Target, an ABM domain-containing protein: MSATRFEVVATYTTLIGREADVLENLRALAEASRKEPGNLRYEYFQGVEDHSRIVILETYRTSEDFDAHRQTPHFQRIGAETIIPILESRTVSTFESHAD

Starting antibody Fv: VH: EVQLVQSGAEVKKPGESLKISCKGSGYTFTDYSIGWVRQMPGKGLEWMGIIFLERNIIRYSPSFQGQVTISADKSISTAYLQWSSLKASDTAMYYCARVAKGIAVDYALDYWGQGTLVTVSS VL: QSVLTQPPSVSGAPGQRVTISCTGSSSLSEDEFVGHWYQQLPGTAPKLLIYGNNNRPSGVPDRFSGSKSGTSASLAITGLQSEDEADYYCQSFDIDRIRIVFGGGTKLTVL

Backbone model:
């Protein structure tokens, strides 16, 4: 029976000049997020040709584990209170995958 | 007890400047964001902008960008809303409100000031 | 045009149940939608009534309740009382555009 996983692709556009701040805070958010029981992967990448673009790839056991992630103290403190205010915009796409 | 106390009502003429205040007490002021909300007579609530006090990030609603200035003085736990040149259409009630901290990314406004009535008329 | 759409008015008799809808535009993310509700009694500042879709702050009676479905929120008031006559606003945060958004407000009349 193949495992089903919940995948999240978040794309941030930072405010001009705030790229390093977002990356520094993403280091802390990633570390805390990887300790969540339902998180299987948390990686982040900066655009080589556009430094204001940052992509975050997250994998959870279930969609409920992603809901739990958004409710954690570290998501609230680092994500909502620190990172979100210094973004120009973001998008989030979610989908299920099979570990074949 | 968390309180947001706003400056008193103002009666102004078109073209005058104005700065109204919102003083927070009963909590660590710099730990929370402050939002400003306009309510025109007989109308609904309109978000004007928010100041994220930890890093002094200010975000305006597109409708209010360039129309007002949001600022704060952290040393006296006070946020400000300011016009350089008032118009008659600025006549409204203005509220400040604190953005709740919570587990969800939701930006609820948990405590509100009493409002500052600004009347602009010739 | 409005990101959050509310009926302009609703009414009910004392003791009845009423609901107030708040319909989000398709531009909002269903997965991240969170609705909040404010009560504004005549001549007063708004007061937080429901937050995080379905939570009541201390001091709000349990006859007020909230729920969400996708990008829509609903406020329910049971056991309607004359003092519930007020304006009710829904609010959300559009996290993709980093903006607070309010519904247009609903006037509740108790008959």
């Amino acid at each position: 029976m193949s495992a089903t996983r919940f995948e999240v692709v978040a794309t941030y556009t930072t405010l001009i000049g705030r790229e390093a701040d977002v990356l520094e805070n993403l280091r802390a958010l990633a570390e805390a997020s990887r300790k969540e029981p339902g998180n299987l992967r948390y990686e982040y990448f900066q655009g080589v040709e556009d430094h204001s673009r940052i992509v975050i790839l997250e994998t959870y056991r279930t969609s409920e584990d992603f809901d739990a992630h958004r409710q954690t103290p570290h998501f609230q403190r680092i994500g909502a209170e620190t990172i979100i205010p210094i973004l120009e915009s973001r998008t989030v796409s979610t989908f299920e995958s099979h570990a074949d | 007890e968390v309180q947001l106390v706003q400056s008193g009502a103002e009666v102004k003429k078109p073209g005058e400047s104005l700065k109204i205040s919102c003083k927070g007490s009963g909590y660590t002021f710099t730990d929370y964001s402050i939002g400003w909300v306009r309510q025109m007579p007989g109308k609904g609530l309109e978000w004007m902008g928010i100041i994220f006090l930890e890093r002094n990030i200010i975000r305006y609603s597109p409708s209010f960008q360039g129309q007002v200035t949001i600022s704060a003085d952290k040393s006296i736990s006070t946020a400000y809303l300011q016009w350089s040149s008032l118009k008659a259409s600025d006549t409204a009630m203005y509220y400040c409100a604190r953005v709740a901290k919570g587990i969800a990314v939701d930006y609820a406004l948990d405590y509100w000031g009493q409002g500052t009535l600004v009347t602009v008329s010739s | 045009q409005s990101v959050l759409t509310q009926p302009p008015s609703v009414s009910g008799a004392p003791g009845q149940r009423v609901t107030i809808s708040c319909t989000g535009s398709s531009s909002l993310s269903e997965d991240e939608f969170v609705g909040h509700w404010y009560q504004q009694l005549p001549g007063t500042a708004p007061k937080l009534l429901i937050y995080g879709n379905n939570n009541r702050p201390s001091g709000v009676p349990d006859r007020f309740s909230g729920s969400k479905s996708g990008t829509s929120a609903s406020l329910a008031i049971t056991g309607l009382q004359s003092e519930d006559e007020a304006d009710y606003y829904c609010q959300s945060f559009d996290i993709d555009r980093i903006r607070i958004v309010f519904g247009g407000g609903t006037k509740l009349t108790v008959l």

The site centred on the target's I84–L87 loop, flanked by a helix carrying A80 and E81 and a strand carrying R90. L15 and R18 lay at one edge, and F66, R70 and Q71 at another. Below, antibody residues are marked HC (heavy chain) or LC (light chain) and numbered sequentially along each chain; unmarked residues are the target's. All structures and binding outcomes here were computed, not measured.

## HC I57Y

Next to the starting design, HC I57Y was predicted to bind worse. In CDR-H2, the isoleucine had rested against P85 and I86, whereas the tyrosine mutant could not be placed reliably. A large ring may be too much for the space beside this loop. The start remained the current lead.

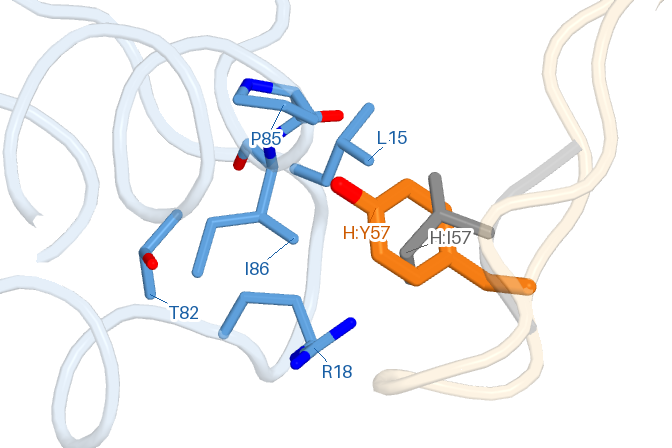
HC I57Y near L15, R18, P85 and I86, with the old side chain gray, the new one orange and target residues blue. Dashes in these pictures mark polar contacts in a single prediction; the description keeps to bonds found in a majority of the models.

## HC Y107N

HC Y107N against the current lead came out heavily in the lead's favor for predicted binding. This CDR-H3 tyrosine had hydrogen-bonded to the backbone of A80, and without it the binding geometry was uncertain. Asparagine can also donate a hydrogen bond, but it is probably too short to reach the same partner.

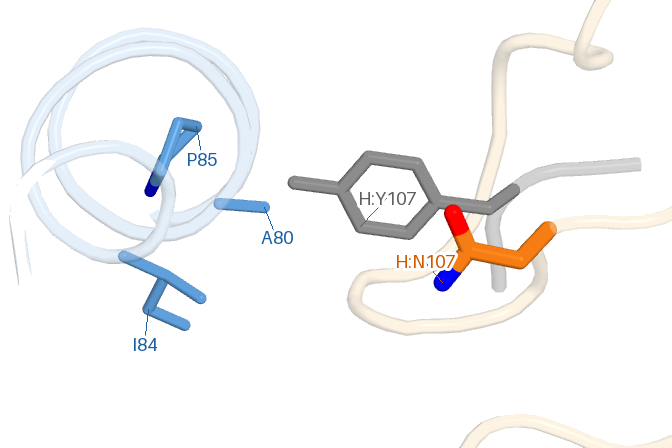
HC Y107N beside target A80, I84 and P85.

## LC I98E

Modelling suggested that LC I98E greatly loosened binding relative to the current lead. The CDR-L3 isoleucine had made a hydrophobic contact with I84; the mutant gave no dependable structure. A likely cost was putting a charged carboxylate, which prefers water, against a nonpolar side chain.

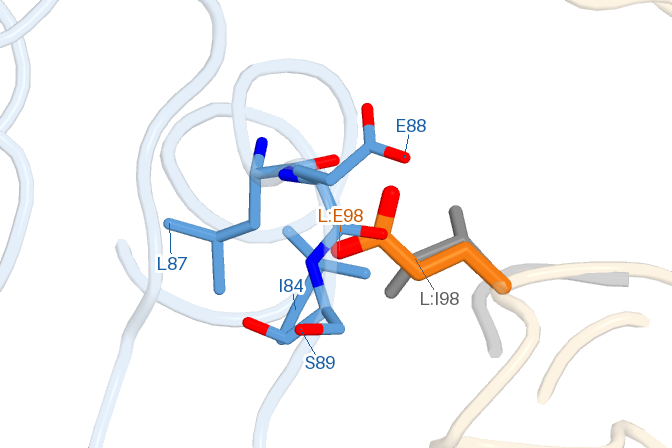
LC I98E laid onto the earlier design's pose, with target I84, L87, E88 and S89.

## LC F93R

Compared with the current lead, LC F93R was expected to bind less well. The CDR-L3 phenylalanine had only grazed I84, yet the arginine mutant had no well-defined binding mode. Charge may be unwelcome near I84, or the ring may have helped support its own loop.

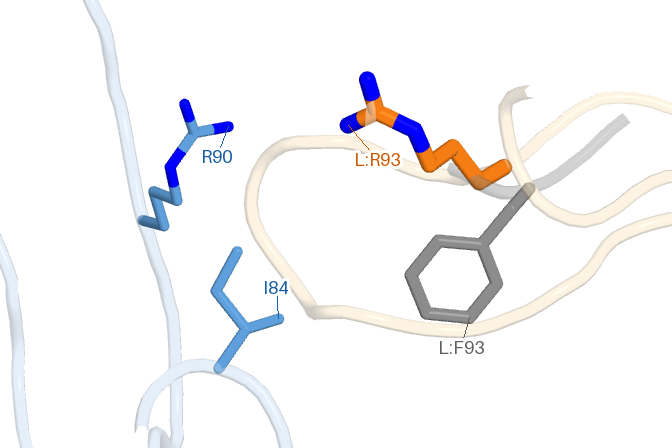
LC F93R with target I84 and R90.

## HC I103T

HC I103T versus the current lead was a tie in predicted binding, and the mutation was not kept. The CDR-H3 isoleucine had leaned on Q71, which the smaller threonine hardly reached. Meanwhile LC E32 picked up V92 and LC I98 picked up S89. Either those contacts compensated, or the packing on Q71 was worth little.

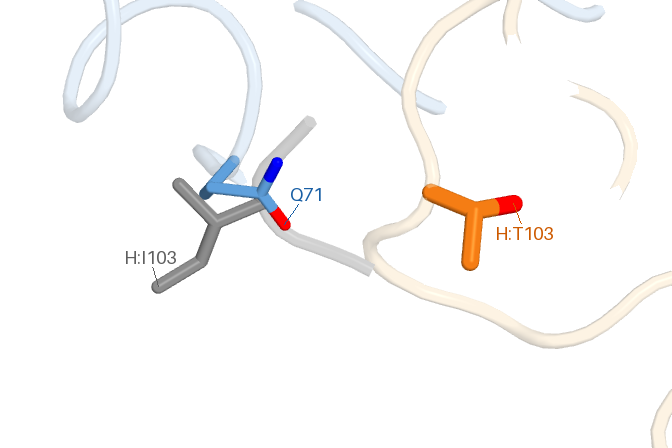
HC I103T near target Q71, with the old binder laid onto the new pose.

## LC D96N

The modelled complex pointed to tighter binding for LC D96N, which became the current lead. In CDR-L3, both residues lay against R90 and made a backbone-to-backbone hydrogen bond with it. Elsewhere, HC R59 gained a hydrogen bond to the P85 backbone. The unchanged local contacts do not explain the gain, but a negative charge here was apparently unnecessary despite the nearby arginine.

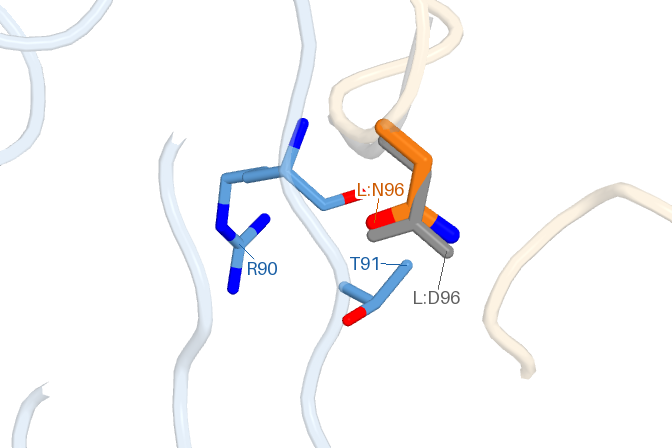
LC D96N alongside target R90 and T91.

## HC F52H

HC F52H was predicted to bind about as well as the current lead, which stayed in place. Histidine sat against P85 just as the CDR-H2 phenylalanine had. Flat aromatic rings often stack favorably on proline, and the more polar imidazole seemed able to do the same job.

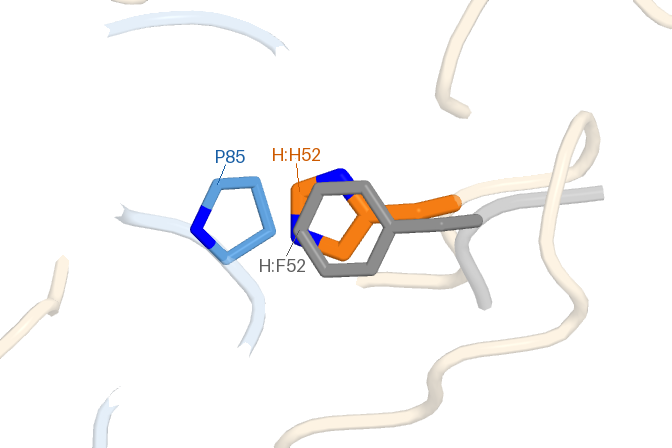
HC F52H next to target P85.

## LC I95F

Between LC I95F and the current lead, the computed advantage went to the mutant, so it was carried forward with LC D96N. The phenylalanine kept this CDR-L3 position's packing against I84 and R90, and its backbone added a hydrogen bond to R90. A broad ring may suit the surface formed by those side chains.

CDR-H2 shifted too. HC R55 gained contact with I86 and a backbone hydrogen bond to R18, HC I57 traded I86 for L15, and HC R59 lost L15 and its bond to P85. The benefit may therefore not have been purely local.

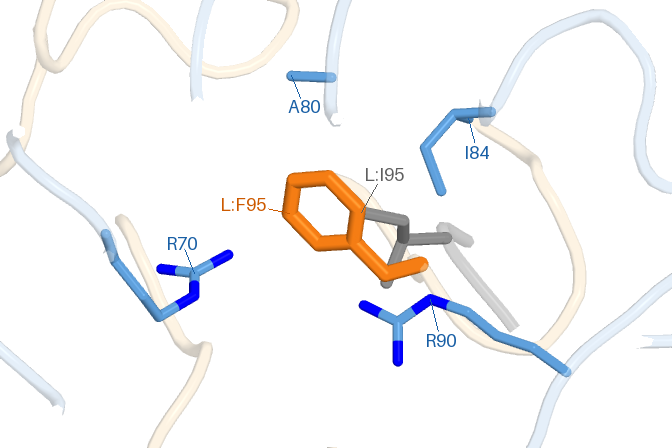
LC I95F among target R70, A80, I84 and R90.

## LC I98M

In the model, LC I98M sharply weakened binding relative to the current lead. Methionine kept the I84 contact and also reached L87, S89 and R90. HC K101 gained a salt bridge with E81 and HC I57 moved from L15 to P85 and I86, but the hydrogen bonds from HC R55 to R18 and HC R59 to E88 disappeared.

Touching more of the target did not help. Since glutamate also fared badly here, isoleucine's compact, branched shape may matter as well as its hydrophobicity.

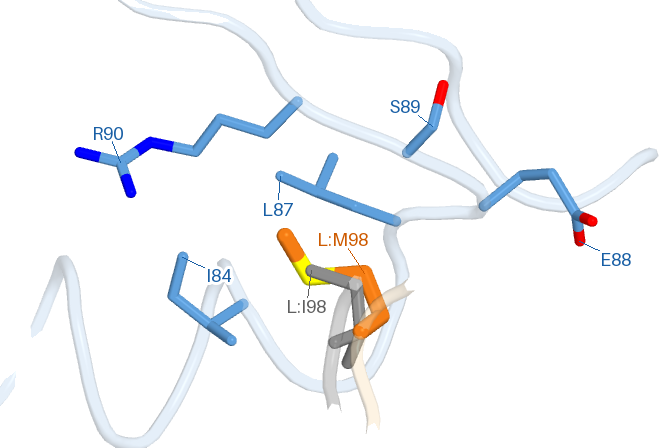
LC I98M with target I84 and L87 through R90.

## LC D31S

Set beside the current lead, LC D31S had much the same predicted affinity and was not adopted. The CDR-L1 aspartate had contacted F66 and hydrogen-bonded to T94, while serine kept only F66. That hydrogen bond seemed to contribute little, perhaps because water could replace it.

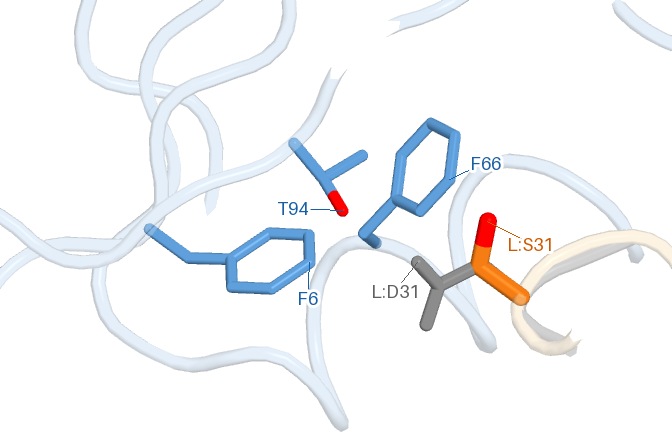
LC D31S near target F6, F66 and T94.

## HC A104G

HC A104G and the current lead finished level in computed binding, so the alanine stayed. Both CDR-H3 residues merely brushed Q71 and Q76, suggesting that the methyl group did little. New contacts from HC I57 to I86 and HC I103 to T72 brought no evident benefit.

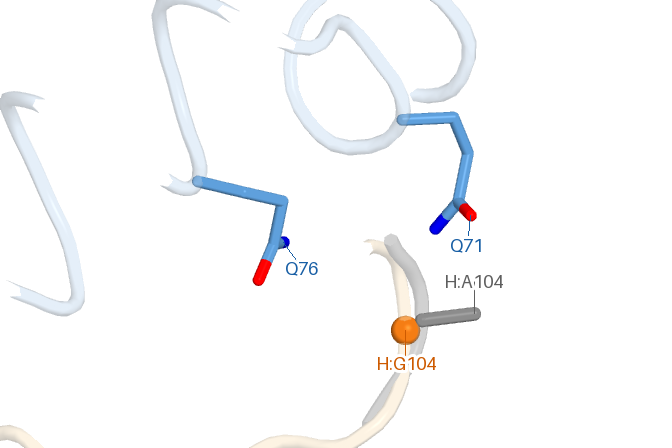
HC A104G beside target Q71 and Q76.

## HC F52A

The prediction for HC F52A was far looser binding than the current lead's. Alanine lost P85 and found no lasting partner. The contacts of HC R55 with I86 and HC I103 with Q71 also went, as did the salt bridge from HC D106 to R70. New contacts with I86, R70 and L87 did not make up for this. The ring may have helped seat the heavy chain as a whole.

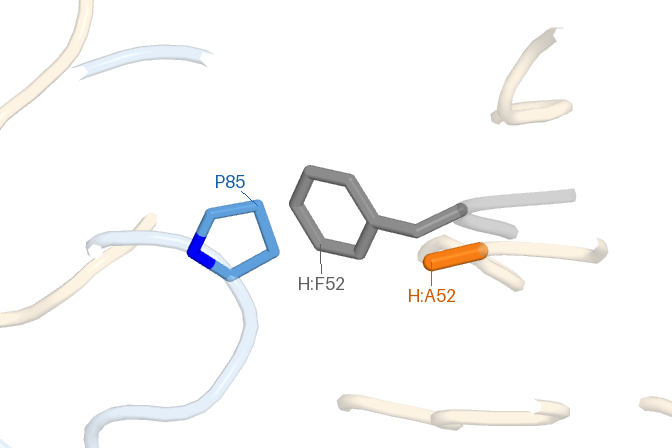
HC F52A next to target P85.

## HC I57V

HC I57V was predicted to bind better than the current lead, and replaced it. Valine, one carbon smaller, preserved the L15 contact. Around it, HC R55 reached T82, HC R59 reached E88, and the HC N56 backbone hydrogen-bonded to R18. Together with the tyrosine result, this suggested that a small side chain let CDR-H2 settle closer to the target.

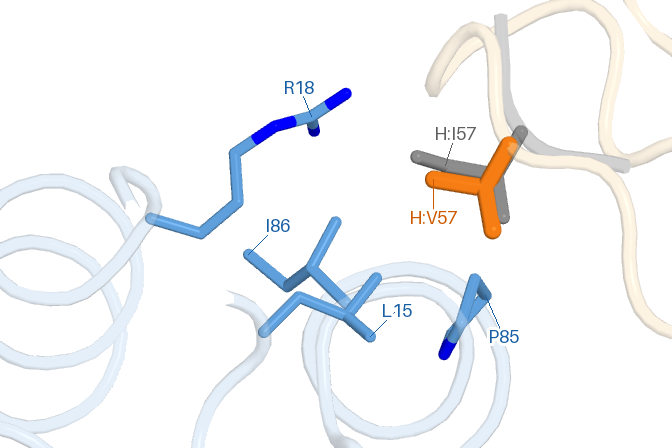
HC I57V with target L15, R18, P85 and I86.

## HC R55Q

HC R55Q against the current lead went the mutant's way in predicted binding, and the mutation was kept. Glutamine retained the backbone hydrogen bond to R18 and the packing against P85 and I86, gave up T82, and added a hydrogen bond to the E81 backbone. The links from HC N56 to R18 and the packing of HC R59 against E88 were lost.

In the starting design, the arginine had formed a salt bridge with D21 but also sat near the positively charged R18. A neutral amide plausibly avoided that repulsion while still hydrogen-bonding.

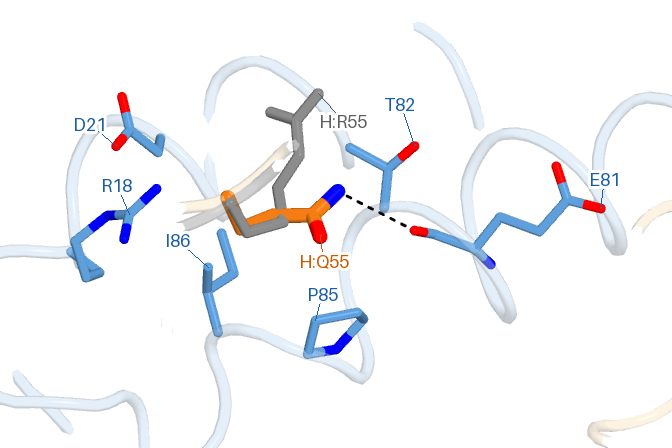
HC R55Q among target R18, D21, E81, T82, P85 and I86.

## HC F52L

Modelling indicated that HC F52L weakened binding greatly versus the current lead, so it was dropped. Leucine still touched P85, and the contacts alone do not account for the loss. With histidine tolerated and alanine not, the simplest reading was that this position needed a flat ring more than hydrophobic bulk.

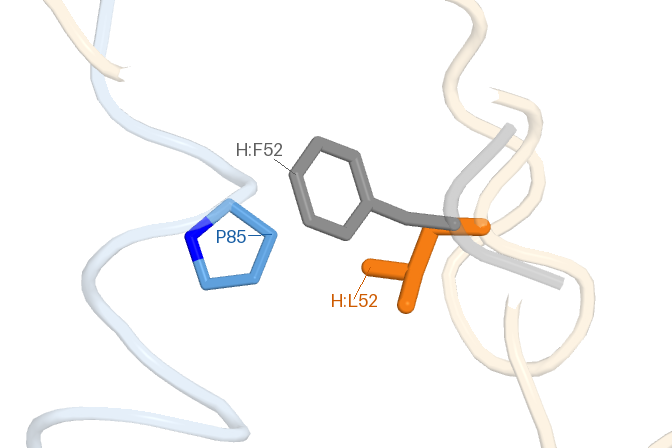
HC F52L next to target P85.

## The resulting design and the target's preferences

The best design combined HC R55Q/I57V with LC I95F/D96N: VH: EVQLVQSGAEVKKPGESLKISCKGSGYTFTDYSIGWVRQMPGKGLEWMGIIFLEQNVIRYSPSFQGQVTISADKSISTAYLQWSSLKASDTAMYYCARVAKGIAVDYALDYWGQGTLVTVSS VL: QSVLTQPPSVSGAPGQRVTISCTGSSSLSEDEFVGHWYQQLPGTAPKLLIYGNNNRPSGVPDRFSGSKSGTSASLAITGLQSEDEADYYCQSFDFNRIRIVFGGGTKLTVL

It was predicted to bind far better than the start, with a confidently modelled interface.

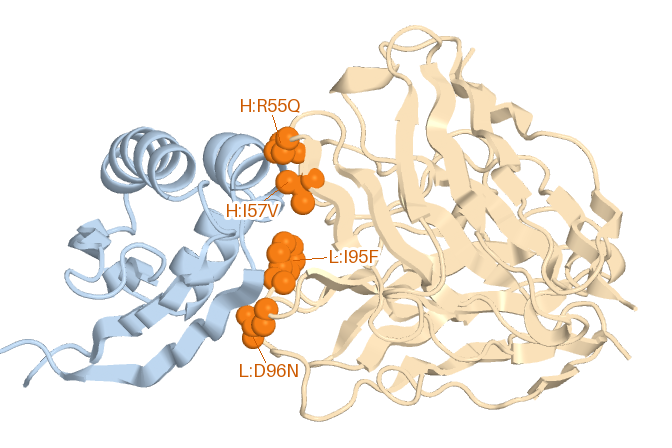
The whole final complex, with the target pale blue, the binder pale orange and side chains that differ from the start as orange spheres.

The predictions favored a binder built around target I84 and P85. That meant an aromatic ring at HC 52 against P85, and LC F93, LC F95, LC I98 and HC Y107 gathered around I84, with the tyrosine also bonding to the A80 backbone. Beside R90, they preferred phenylalanine at LC 95 and neutral asparagine at LC 96. Near L15 and R18, they preferred a small branched residue at HC 57 and an uncharged hydrogen bond donor at HC 55. Salt bridges from HC D106 to R70 and from LC E32 to R70 and R90 accompanied this core, though neither position was mutated.

HC 103, HC 104 and LC 31 each tolerated the smaller residue tried. The changes to avoid, on these predictions, were charges next to I84, flexible methionine at LC 98, a bulky ring at HC 57, a short side chain at HC 107, and loss of the ring at HC 52.